A lysine on a helix of mouse macrophage migration inhibitory factor stands at the middle of this site, with an arginine one turn away and a patch of leucines alongside. The binder is an antibody Fv. Every structure and binding effect described here is computed, and none is measured.

Target: PMFIVNTNVPRASVPEGFLSELTQQLAQATGKPAQYIAVHVVPDQLMTFSGTNDPCALCSLHSIGKIGGAQNRNYSKLLCGLLSDRLHISPDRVYINYYDMNAANVGWNGSTFA

Starting Fv: VH: QVQLVQSGAEVKKPGASVKVSCKASGYTYTYFEINWVRQAPRQGLEWMGMINSSGRIKRYAQKFKDRVTMTRDTSTSTVYMELSSLRSEDTAVYYCAREDLTSQIGGMEYWGQGTLVTVSS VL: DIVMTQTPLSLSVTPGQPASISCRSSESLLDSDGDSFLYWYLHKPGQPPQLLIYLGSNRLSGVPDRFSGSGSGTDFTLKISRVEAEDVGVYYCMQSEPDPLTFGGGTKVEIK

Co-folded model of the target and the binder:
Amino acid sequence: PMFIVNTNVPRASVPEGFLSELTQQLAQATGKPAQYIAVHVVPDQLMTFSGTNDPCALCSLHSIGKIGGAQNRNYSKLLCGLLSDRLHISPDRVYINYYDMNAANVGWNGSTFA
Amino acid sequence: QVQLVQSGAEVKKPGASVKVSCKASGYTYTYFEINWVRQAPRQGLEWMGMINSSGRIKRYAQKFKDRVTMTRDTSTSTVYMELSSLRSEDTAVYYCAREDLTSQIGGMEYWGQGTLVTVSS
Amino acid sequence: DIVMTQTPLSLSVTPGQPASISCRSSESLLDSDGDSFLYWYLHKPGQPPQLLIYLGSNRLSGVPDRFSGSGSGTDFTLKISRVEAEDVGVYYCMQSEPDPLTFGGGTKVEIK
């Protein structure tokens, strides 16, 4: 799985260990091995949400399977909680897009997961 | 082996406030929600609201929003529910219940033992 | 708010006989994957509620296989294939999406 966070929160405000924490929590929540999880946090971005530049985030989670209505509800609670706790972003200023990937469309180690 | 231990029974007069604590032990998950659910005598279960593990995210049922406050002690694994302006109909057993956000179960898997709050004039 | 309606209000069951409890929601609880945001709890006297069935039909680990949940959307059923003395209590359905979380009125199960 890949998790990407684009945020206007400054880099200095991103706590040490945040990426490791995201990796561990996503491994547990998805049931996928942590070694196959990639996390990318992109701070200092020019963004608005609801017409204001208060803290916000635009996120995506890509996974081969483990994407669905009940699972996504739980991911939204988990990830909004983490973003609130660590980056001080209000949950109502976060969008997370969920993508269920076809294994043939994910490359790794010179091959696909097909 | 998550355990939720609540504070003891309370007797209050109408118009007073009560603050019930809920302490988690057996820390298997870092991120969770604590829900508060009550049951009045001979009545069903009623959800009051939730607070997340850090205390930053809170949602209150509309019925209670003006009288309930949920907080977290930053130094412990303890959450609190405070209900103000108590009335006789607030007599109930109050439960804290934990939803783990990293499981695929959802819902309230772990419950405290309950706290009886009696409001009598 | 979603209203959860349970029937019957009570059941008196001979030990070893089946029991069936109905729960109906005022709106569909179905998600896009075919799961429903529907939970079954047992509340025994002197104990906190305990979760039995999650997401419509899934038994929680440690719950005996005589319990089964079925149904989808708005109509749900909890079945106990052979009622035992330890199954006595009040059964509640609950919906978990959207807020506020709402419970059915309960079904009391007792032994004849």

Numbering runs sequentially along each chain, without an antibody scheme. Binder residues are marked heavy or light, and unmarked ones belong to the target.

At the start, that lysine, Lys77, pairs with heavy Glu33 and heavy Glu99, while Arg73 pairs with heavy Glu99 and light Glu97. Heavy Tyr31 lies against Leu78 and Leu82. Each round makes its swaps on the template, the best design so far.

## Round 1: CDR-H3 and CDR-L1

The swaps are heavy Gly106→Met / light Ser32→Arg. The glycine only grazes Asn74, as the serine does Gly69. Predicted affinity holds about level, and the template stays. The methionine lies against Ala70, Gln71 and Asn74, while the arginine still just brushes Gly69. Heavy Tyr31 loses its hydrogen bonds to Glu21 and Arg86, which may offset the added packing.

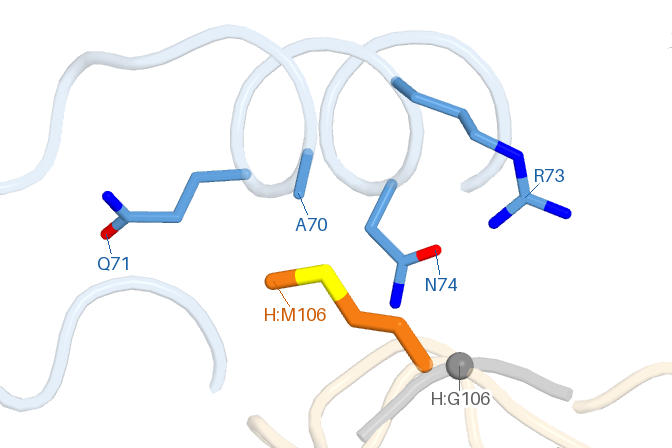
Heavy Gly106→Met beside Ala70, Gln71, Arg73 and Asn74, with the old residue gray, the new one orange and the target's residues blue. Here and below, any dashes link polar atoms that lie close in one sampled model; the text follows the consensus of the predictions, so the two can differ.

## Round 2: CDR-L1 and CDR-L2

Light Ser36→Asn / light Leu60→Ala changes two residues with no lasting hold on the target. The design ranks about the same and is set aside. Neither new side chain engages the target, which probably explains the indifference.

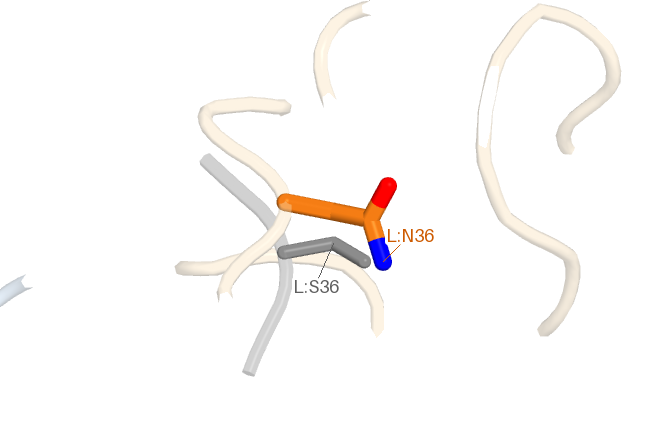
Light Ser36→Asn, with no target residue near enough to draw.

## Round 3: Heavy position 56

Heavy Arg56→Gly removes a CDR-H2 side chain that rests against His88 and hydrogen-bonds to it. Predicted affinity decreases, so the arginine stays. The variant cannot be placed reliably on the target. Losing the His88 contact is a plausible cause in this template, though no trustworthy structure confirms it.

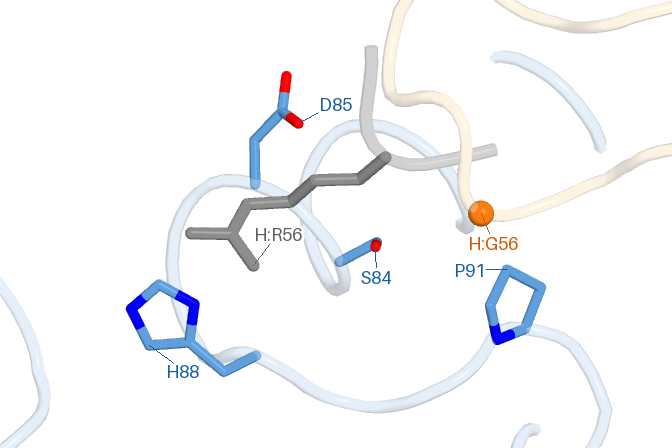
Heavy Arg56→Gly near Ser84, Asp85, His88 and Pro91.

## Round 4: Light position 37

Light Phe37→Tyr adds a hydroxyl to a CDR-L1 ring that sits against Ala70 and Arg73. The ranking hardly moves, and the template keeps phenylalanine. Tyrosine preserves the packing and hydrogen-bonds to Arg73 and the Gly69 backbone. Those bonds may only repay the cost of taking the hydroxyl out of water.

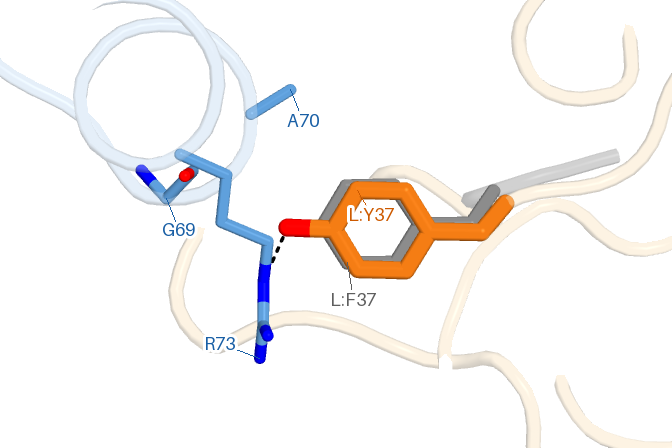
Light Phe37→Tyr with Gly69, Ala70 and Arg73.

## Round 5: CDR-H2 and CDR-L3

In heavy Ile57→Trp / light Glu97→Asn, the outgoing isoleucine touches Ser84 and Pro91, and the glutamate forms a salt bridge with Arg73. The pair ranks worse and is dropped. No dependable binding geometry emerges. Tryptophan may be too bulky, or the lost charge may matter, but the effects cannot be separated.

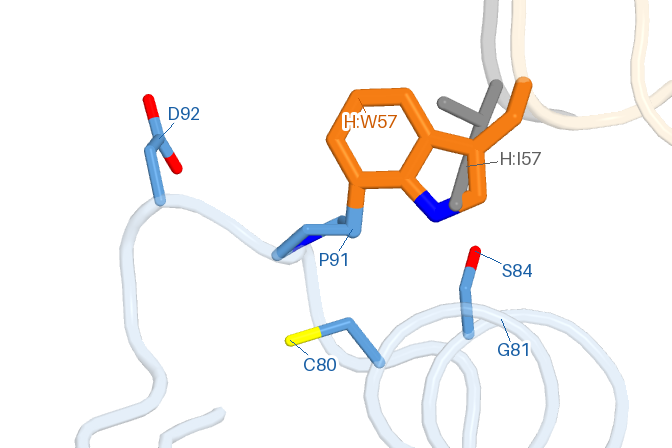
Heavy Ile57→Trp near Cys80, Gly81, Ser84 and Pro91.

## Round 6: CDR-H1 and CDR-H3

Next comes heavy Tyr29→Phe / heavy Ser103→Tyr. The old tyrosine leans on Gln28, and the serine's backbone hydrogen-bonds to Asn74. The change is expected to reduce affinity and is not kept. The Fv's placement becomes uncertain. A large ring in place of serine could disturb CDR-H3, although the hydroxyl lost from heavy position 29 might also contribute.

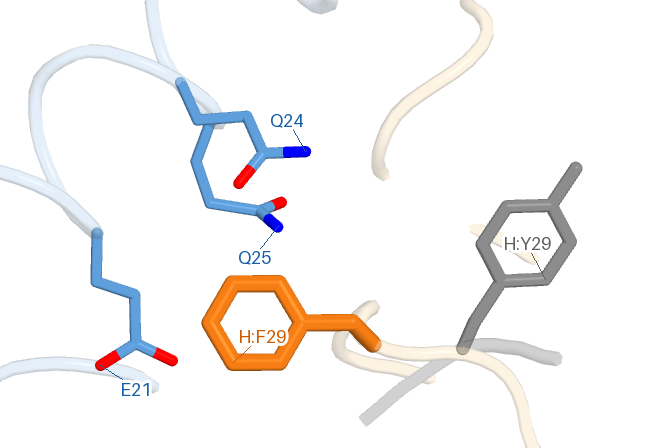
Heavy Tyr29→Phe near Glu21, Gln24 and Gln25, with the old binder laid onto the new pose.

## Round 7: CDR-H3 and CDR-L3

Heavy Gly106→Tyr / light Pro98→Glu replaces the glycine that skims Asn74 and a proline with no regular target contact. The design ranks slightly better and becomes the template. The tyrosine covers Ala70, Gln71 and Asn74, while the glutamate finds no partner. Elsewhere, heavy Arg56 trades its His88 hydrogen bond for a salt bridge with Asp85, and heavy Glu99 lets go of Arg73. Methionine covered the same patch without benefit in round 1, so filling the space seems insufficient; the ring or the accompanying swap may make the difference.

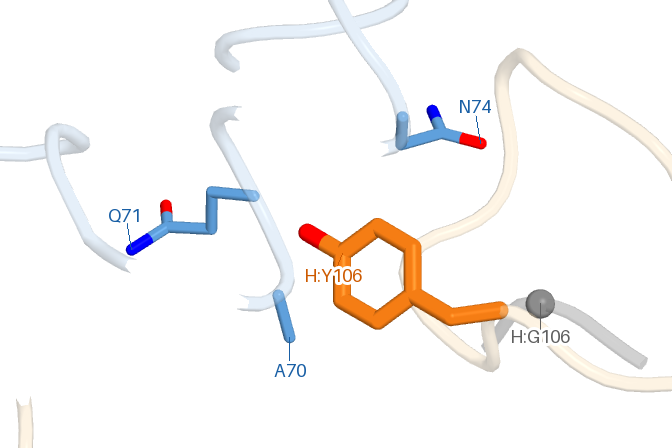
Heavy Gly106→Tyr with Ala70, Gln71 and Asn74.

## Round 8: CDR-H2 and CDR-L1

The swaps are heavy Ile57→Leu / light Asp33→Lys. The isoleucine touches Pro91, while the aspartate sits against Gly68 and hydrogen-bonds to the Gly69 backbone. Predicted affinity decreases, leaving the template unchanged. The complex is too uncertain to read. Lysine cannot accept a backbone hydrogen bond as aspartate can, which makes it a suspect, but leucine's different branching is not excluded.

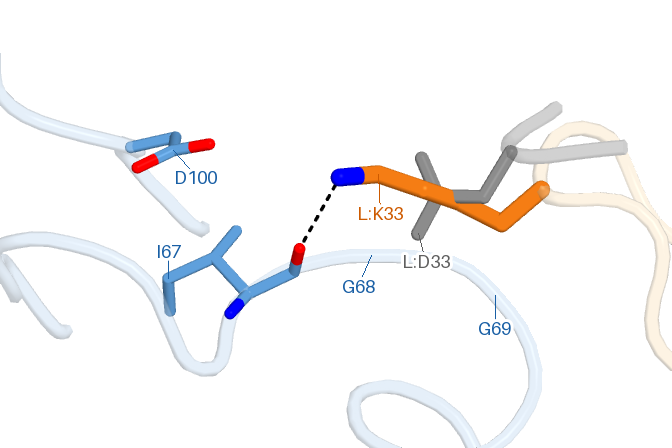
Light Asp33→Lys near Ile67, Gly68, Gly69 and Asp100.

## Round 9: Around Arg73 and Asn74

This round combines heavy Ser103→Thr / heavy Tyr106→Leu / light Ser96→Asp. Heavy Ser103 now only brushes Asn74, the tyrosine covers Ala70, Gln71 and Asn74, and the backbone of light Ser96 bonds to Arg73. The combination ranks worse and is discarded. Without a reliable model of the complex, loss of the ring's packing is just one possible explanation.

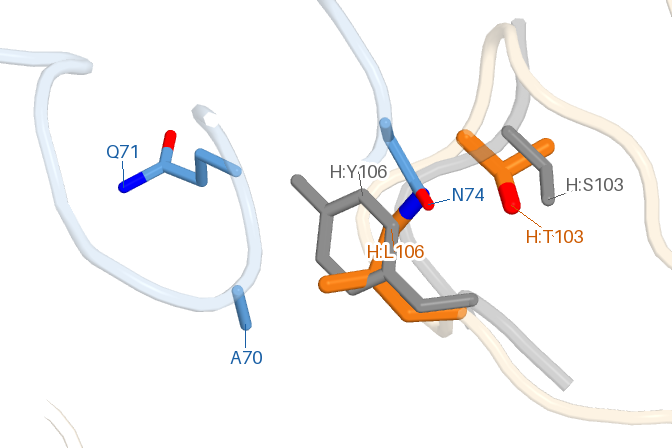
Heavy Tyr106→Leu / heavy Ser103→Thr with Ala70, Gln71 and Asn74.

## Round 10: Heavy position 56

Heavy Arg56→Gly comes up again, with the arginine now lying against Asp85 in a salt bridge. Predicted affinity increases, and the glycine enters the template. It makes no stable contact itself, but its neighbors settle onto the helix: heavy Met50 meets Lys77, heavy Asn52 bonds to that lysine's backbone, and heavy Ser54 rests on Gly81. Some contacts go, including the bridge from heavy Glu99 to Lys77.

The same swap ranked worse in round 3, and the two templates differ only by the round 7 pair. That pair probably shifts the interface so that CDR-H2 fits better without the long side chain.

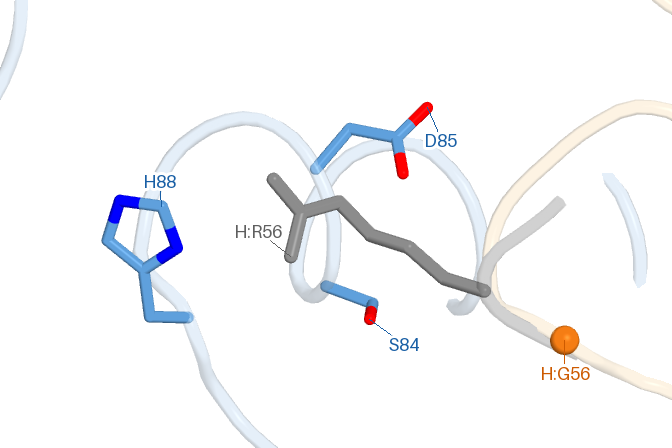
Heavy Arg56→Gly near Ser84, Asp85 and His88.

## Round 11: CDR-L1 and CDR-L3

In light Ser32→Lys / light Asp99→Glu, the old serine hydrogen-bonds to the Ile67 backbone, and the aspartate scarcely reaches Arg73. The pair is expected to enhance affinity and is carried forward. The glutamate lies along Arg73 and forms salt bridges with both Arg73 and Lys77, whereas the new lysine only grazes Asp100. The extra methylene probably brings the carboxylate within reach of both charges, though neither swap is tested alone.

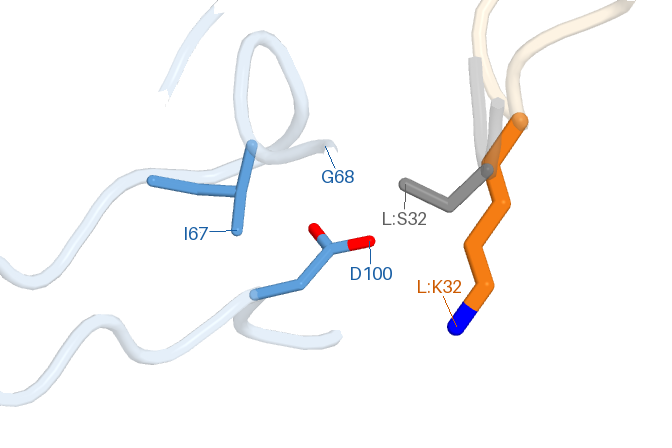
Light Ser32→Lys with Ile67, Gly68 and Asp100.

## Round 12: Light position 37

Light Phe37→Gln replaces the ring that now rests on Ala70 and Gln71. The design ranks far worse, and phenylalanine stays. There is no credible docking to inspect. Since tyrosine was tolerated earlier, the position probably needs a broad aromatic face that a flexible, polar side chain cannot supply.

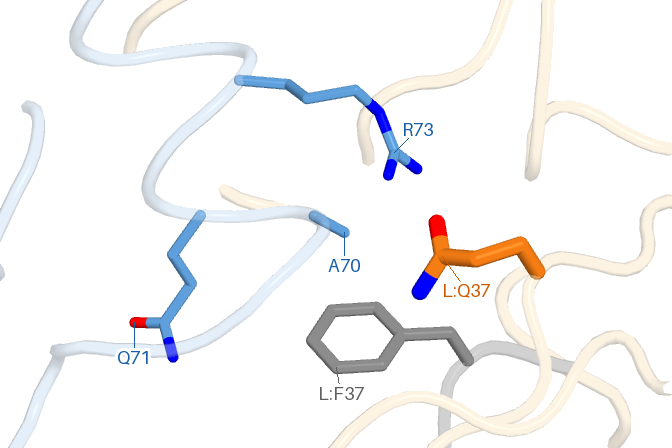
Light Phe37→Gln with Ala70, Gln71 and Arg73.

## Round 13: Within CDR-H3

The swaps are heavy Leu101→Phe / heavy Gln104→Gly. The leucine nestles against Asn74 and Lys77, while the glutamine touches Ala29 and bonds to the Gln28 backbone. Predicted affinity decreases sharply, and both are dropped. The binding mode is left unresolved. Phenylalanine may crowd the helix, while glycine removes a side-chain anchor and may loosen the loop.

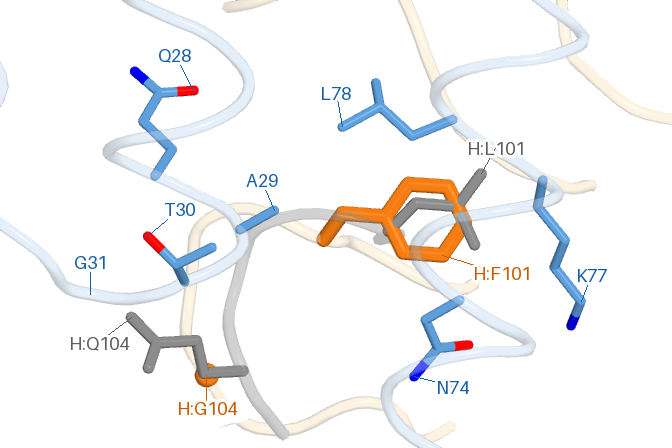
Heavy Leu101→Phe / heavy Gln104→Gly among Gln28, Ala29, Asn74, Lys77 and Leu78.

## Round 14: Three loops

Here the swaps are heavy Asn52→Thr / heavy Glu99→Thr / light Ser36→Asn. Heavy Asn52 bonds to the Lys77 backbone, the glutamate bonds to Asn74, and the serine has no consistent partner. This design ranks better and takes over as the template.

Heavy Thr52 packs against Lys77, while the other new residues stay off the target. Heavy Tyr31 regains hydrogen bonds to Glu21 and Arg86, and the backbone of heavy Leu101 bonds to Asn74. The light swap was part of a neutral pair in round 2, so the heavy swaps are likelier contributors, perhaps through closer packing and removal of a charge that had lost its salt bridges.

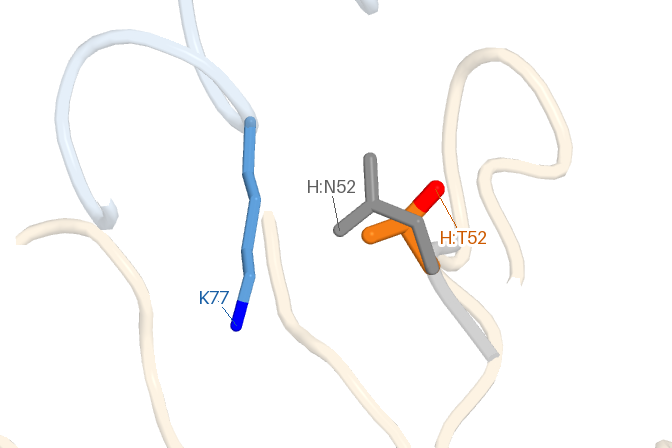
Heavy Asn52→Thr beside Lys77.

## Round 15: CDR-H3 and CDR-L2

Heavy Glu109→Gln / light Asn58→Lys alters two residues that make no persistent target contact. Predicted affinity increases slightly, and both join the template. The new residues do not engage the target either, so the contacts leave this small gain unexplained.

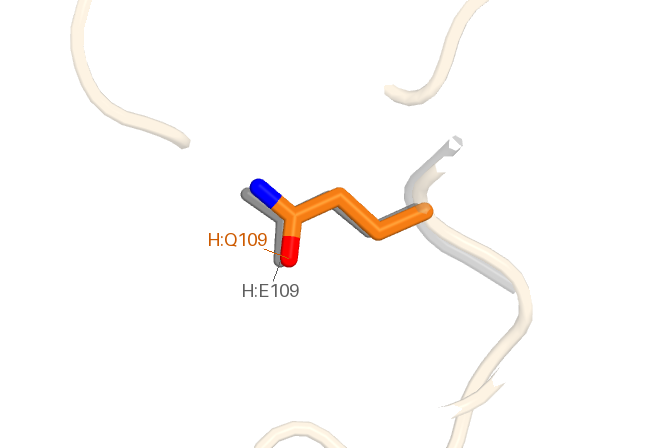
Heavy Glu109→Gln, with no target residue near enough to draw.

## Round 16: CDR-H3 and CDR-L1

Heavy Gln104→Gly / light Lys32→Ser removes the glutamine that holds Ala29 and the Gln28 backbone, along with a lysine that by now pairs with Asp100. The result ranks worse and is not adopted. Glycine loses touch with the target, and serine returns to the Ile67 backbone. Either the lost glutamine contacts or the lost salt bridge could account for it. The fall is milder than in round 13, hinting that heavy Phe101 added to the damage there.

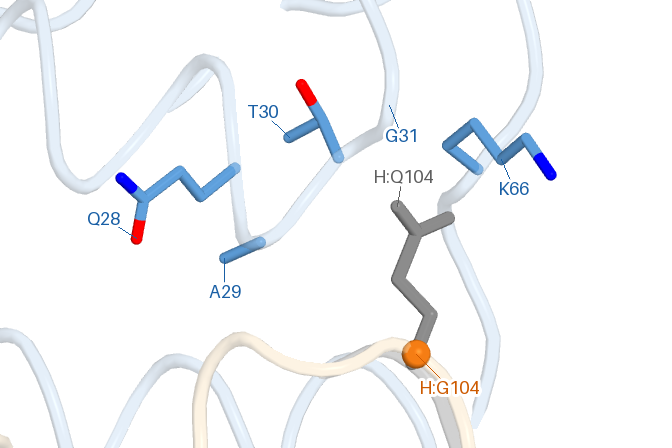
Heavy Gln104→Gly near Gln28, Ala29, Thr30, Gly31 and Lys66.

## Round 17: CDR-H1 and CDR-H3

In heavy Tyr29→Gln / heavy Thr102→Gly, the tyrosine no longer has a regular contact, while the threonine hydrogen-bonds to Gln28 and fits against Gln28, Ala29 and Leu78. Predicted affinity is essentially unchanged, and the template stands. The glutamine bonds to Gln25, but the glycine only skims the helix, and heavy Gln104 and light Lys32 lose contacts. The new bond and extra packing by heavy Tyr31 may compensate.

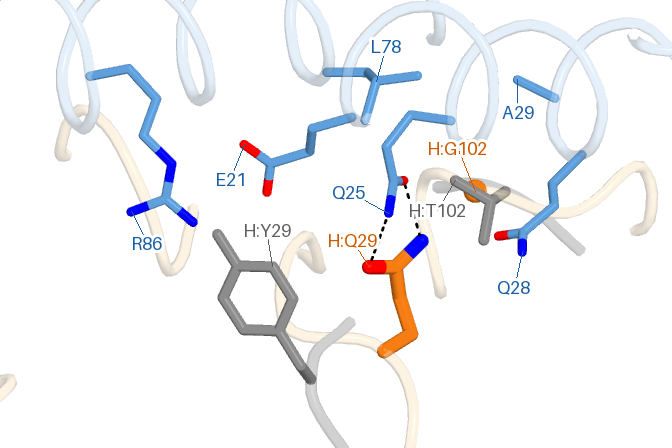
Heavy Thr102→Gly / heavy Tyr29→Gln near Gln25, Gln28, Ala29 and Leu78.

## Round 18: Around Lys77

Heavy Thr52→Asn / light Glu99→Asp restores two starting residues. The threonine rests on Lys77, and the glutamate bridges Arg73 and Lys77. The reversal is expected to reduce affinity, so the template keeps both. Asparagine goes back to the Lys77 backbone, and the shorter aspartate pairs only with Arg73. This supports the value of engaging the Lys77 side chain, without showing which swap matters more.

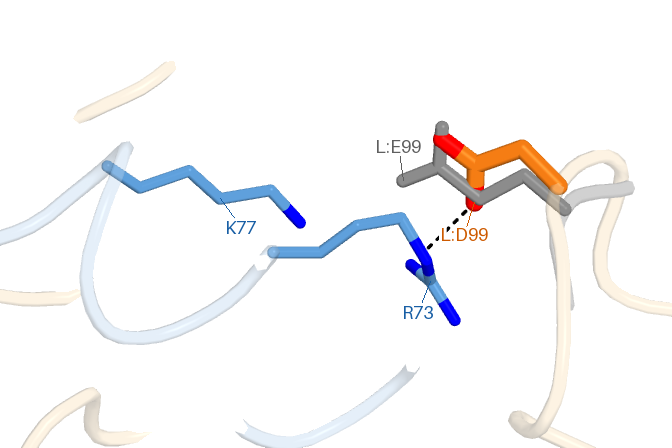
Light Glu99→Asp with Arg73 and Lys77.

## Round 19: CDR-H2 and CDR-H3

The swaps are heavy Ser54→Gln / heavy Thr102→Val. The serine touches Gly81 and bonds to Asp85, while the threonine bonds to Gln28 and sits against Gln28, Ala29 and Leu78. The design ranks about level and is not kept. Glutamine lies against Gly81 and Asp85, and valine preserves the threonine's packing. Both old hydrogen bonds disappear, perhaps balanced as Asp85 gains the heavy Gly55 backbone and heavy Arg72 as partners.

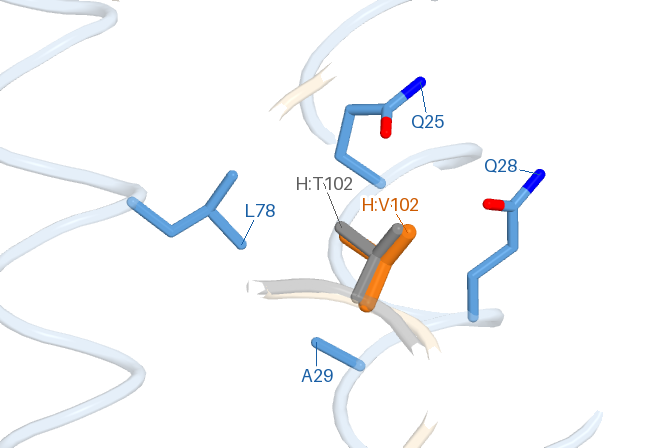
Heavy Thr102→Val with Gln25, Gln28, Ala29 and Leu78.

## The resulting design

The best design is the template from round 15, which ranks far better than the start and has a confidently predicted interface. Its heavy chain carries Asn52→Thr / Arg56→Gly / Glu99→Thr / Gly106→Tyr / Glu109→Gln, and its light chain carries Ser32→Lys / Ser36→Asn / Asn58→Lys / Pro98→Glu / Asp99→Glu.

Final Fv: VH: QVQLVQSGAEVKKPGASVKVSCKASGYTYTYFEINWVRQAPRQGLEWMGMITSSGGIKRYAQKFKDRVTMTRDTSTSTVYMELSSLRSEDTAVYYCARTDLTSQIYGMQYWGQGTLVTVSS VL: DIVMTQTPLSLSVTPGQPASISCRSSESLLDKDGDNFLYWYLHKPGQPPQLLIYLGSKRLSGVPDRFSGSGSGTDFTLKISRVEAEDVGVYYCMQSEEEPLTFGGGTKVEIK

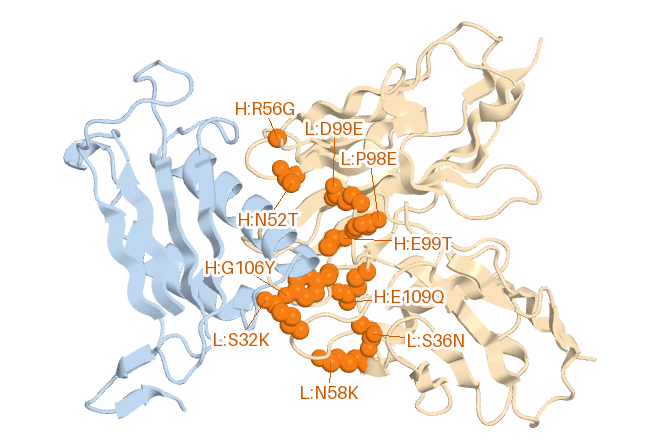
The whole final complex, with the target pale blue, the binder pale orange and the side chains that differ from the start as orange spheres.

## What this target wants

The predictions favor a binder that surrounds Lys77 with both charge and packing. Heavy Glu33 and light Glu99 supply the acids, the latter long enough to reach Arg73 too, while heavy Met50, heavy Thr52, heavy Ile57 and heavy Leu101 pack around the lysine.

They also favor aromatic rings on the neighboring helical surfaces: light Phe37 on Ala70, heavy Tyr106 on Gln71 and Asn74, and heavy Tyr31 on Leu78 and Leu82. The evidence is clearest for light position 37, whereas heavy Tyr31 is never varied. At the rim, the favored design places heavy Gln104 and light Asp33 against target backbone and light Lys32 opposite Asp100, though these are tested only in combinations. Heavy positions 29, 54 and 102 appear more forgiving.

The clearest swap to avoid is glutamine for the ring at light position 37. Large aromatics at heavy positions 57, 101 and 103, lysine at light position 33 and a shorter acid at light position 99 all appear in combinations with lower predicted affinity. Glycine at heavy position 56 is favored only in the template that already holds heavy Tyr106 and light Glu98, so it is best carried along with them.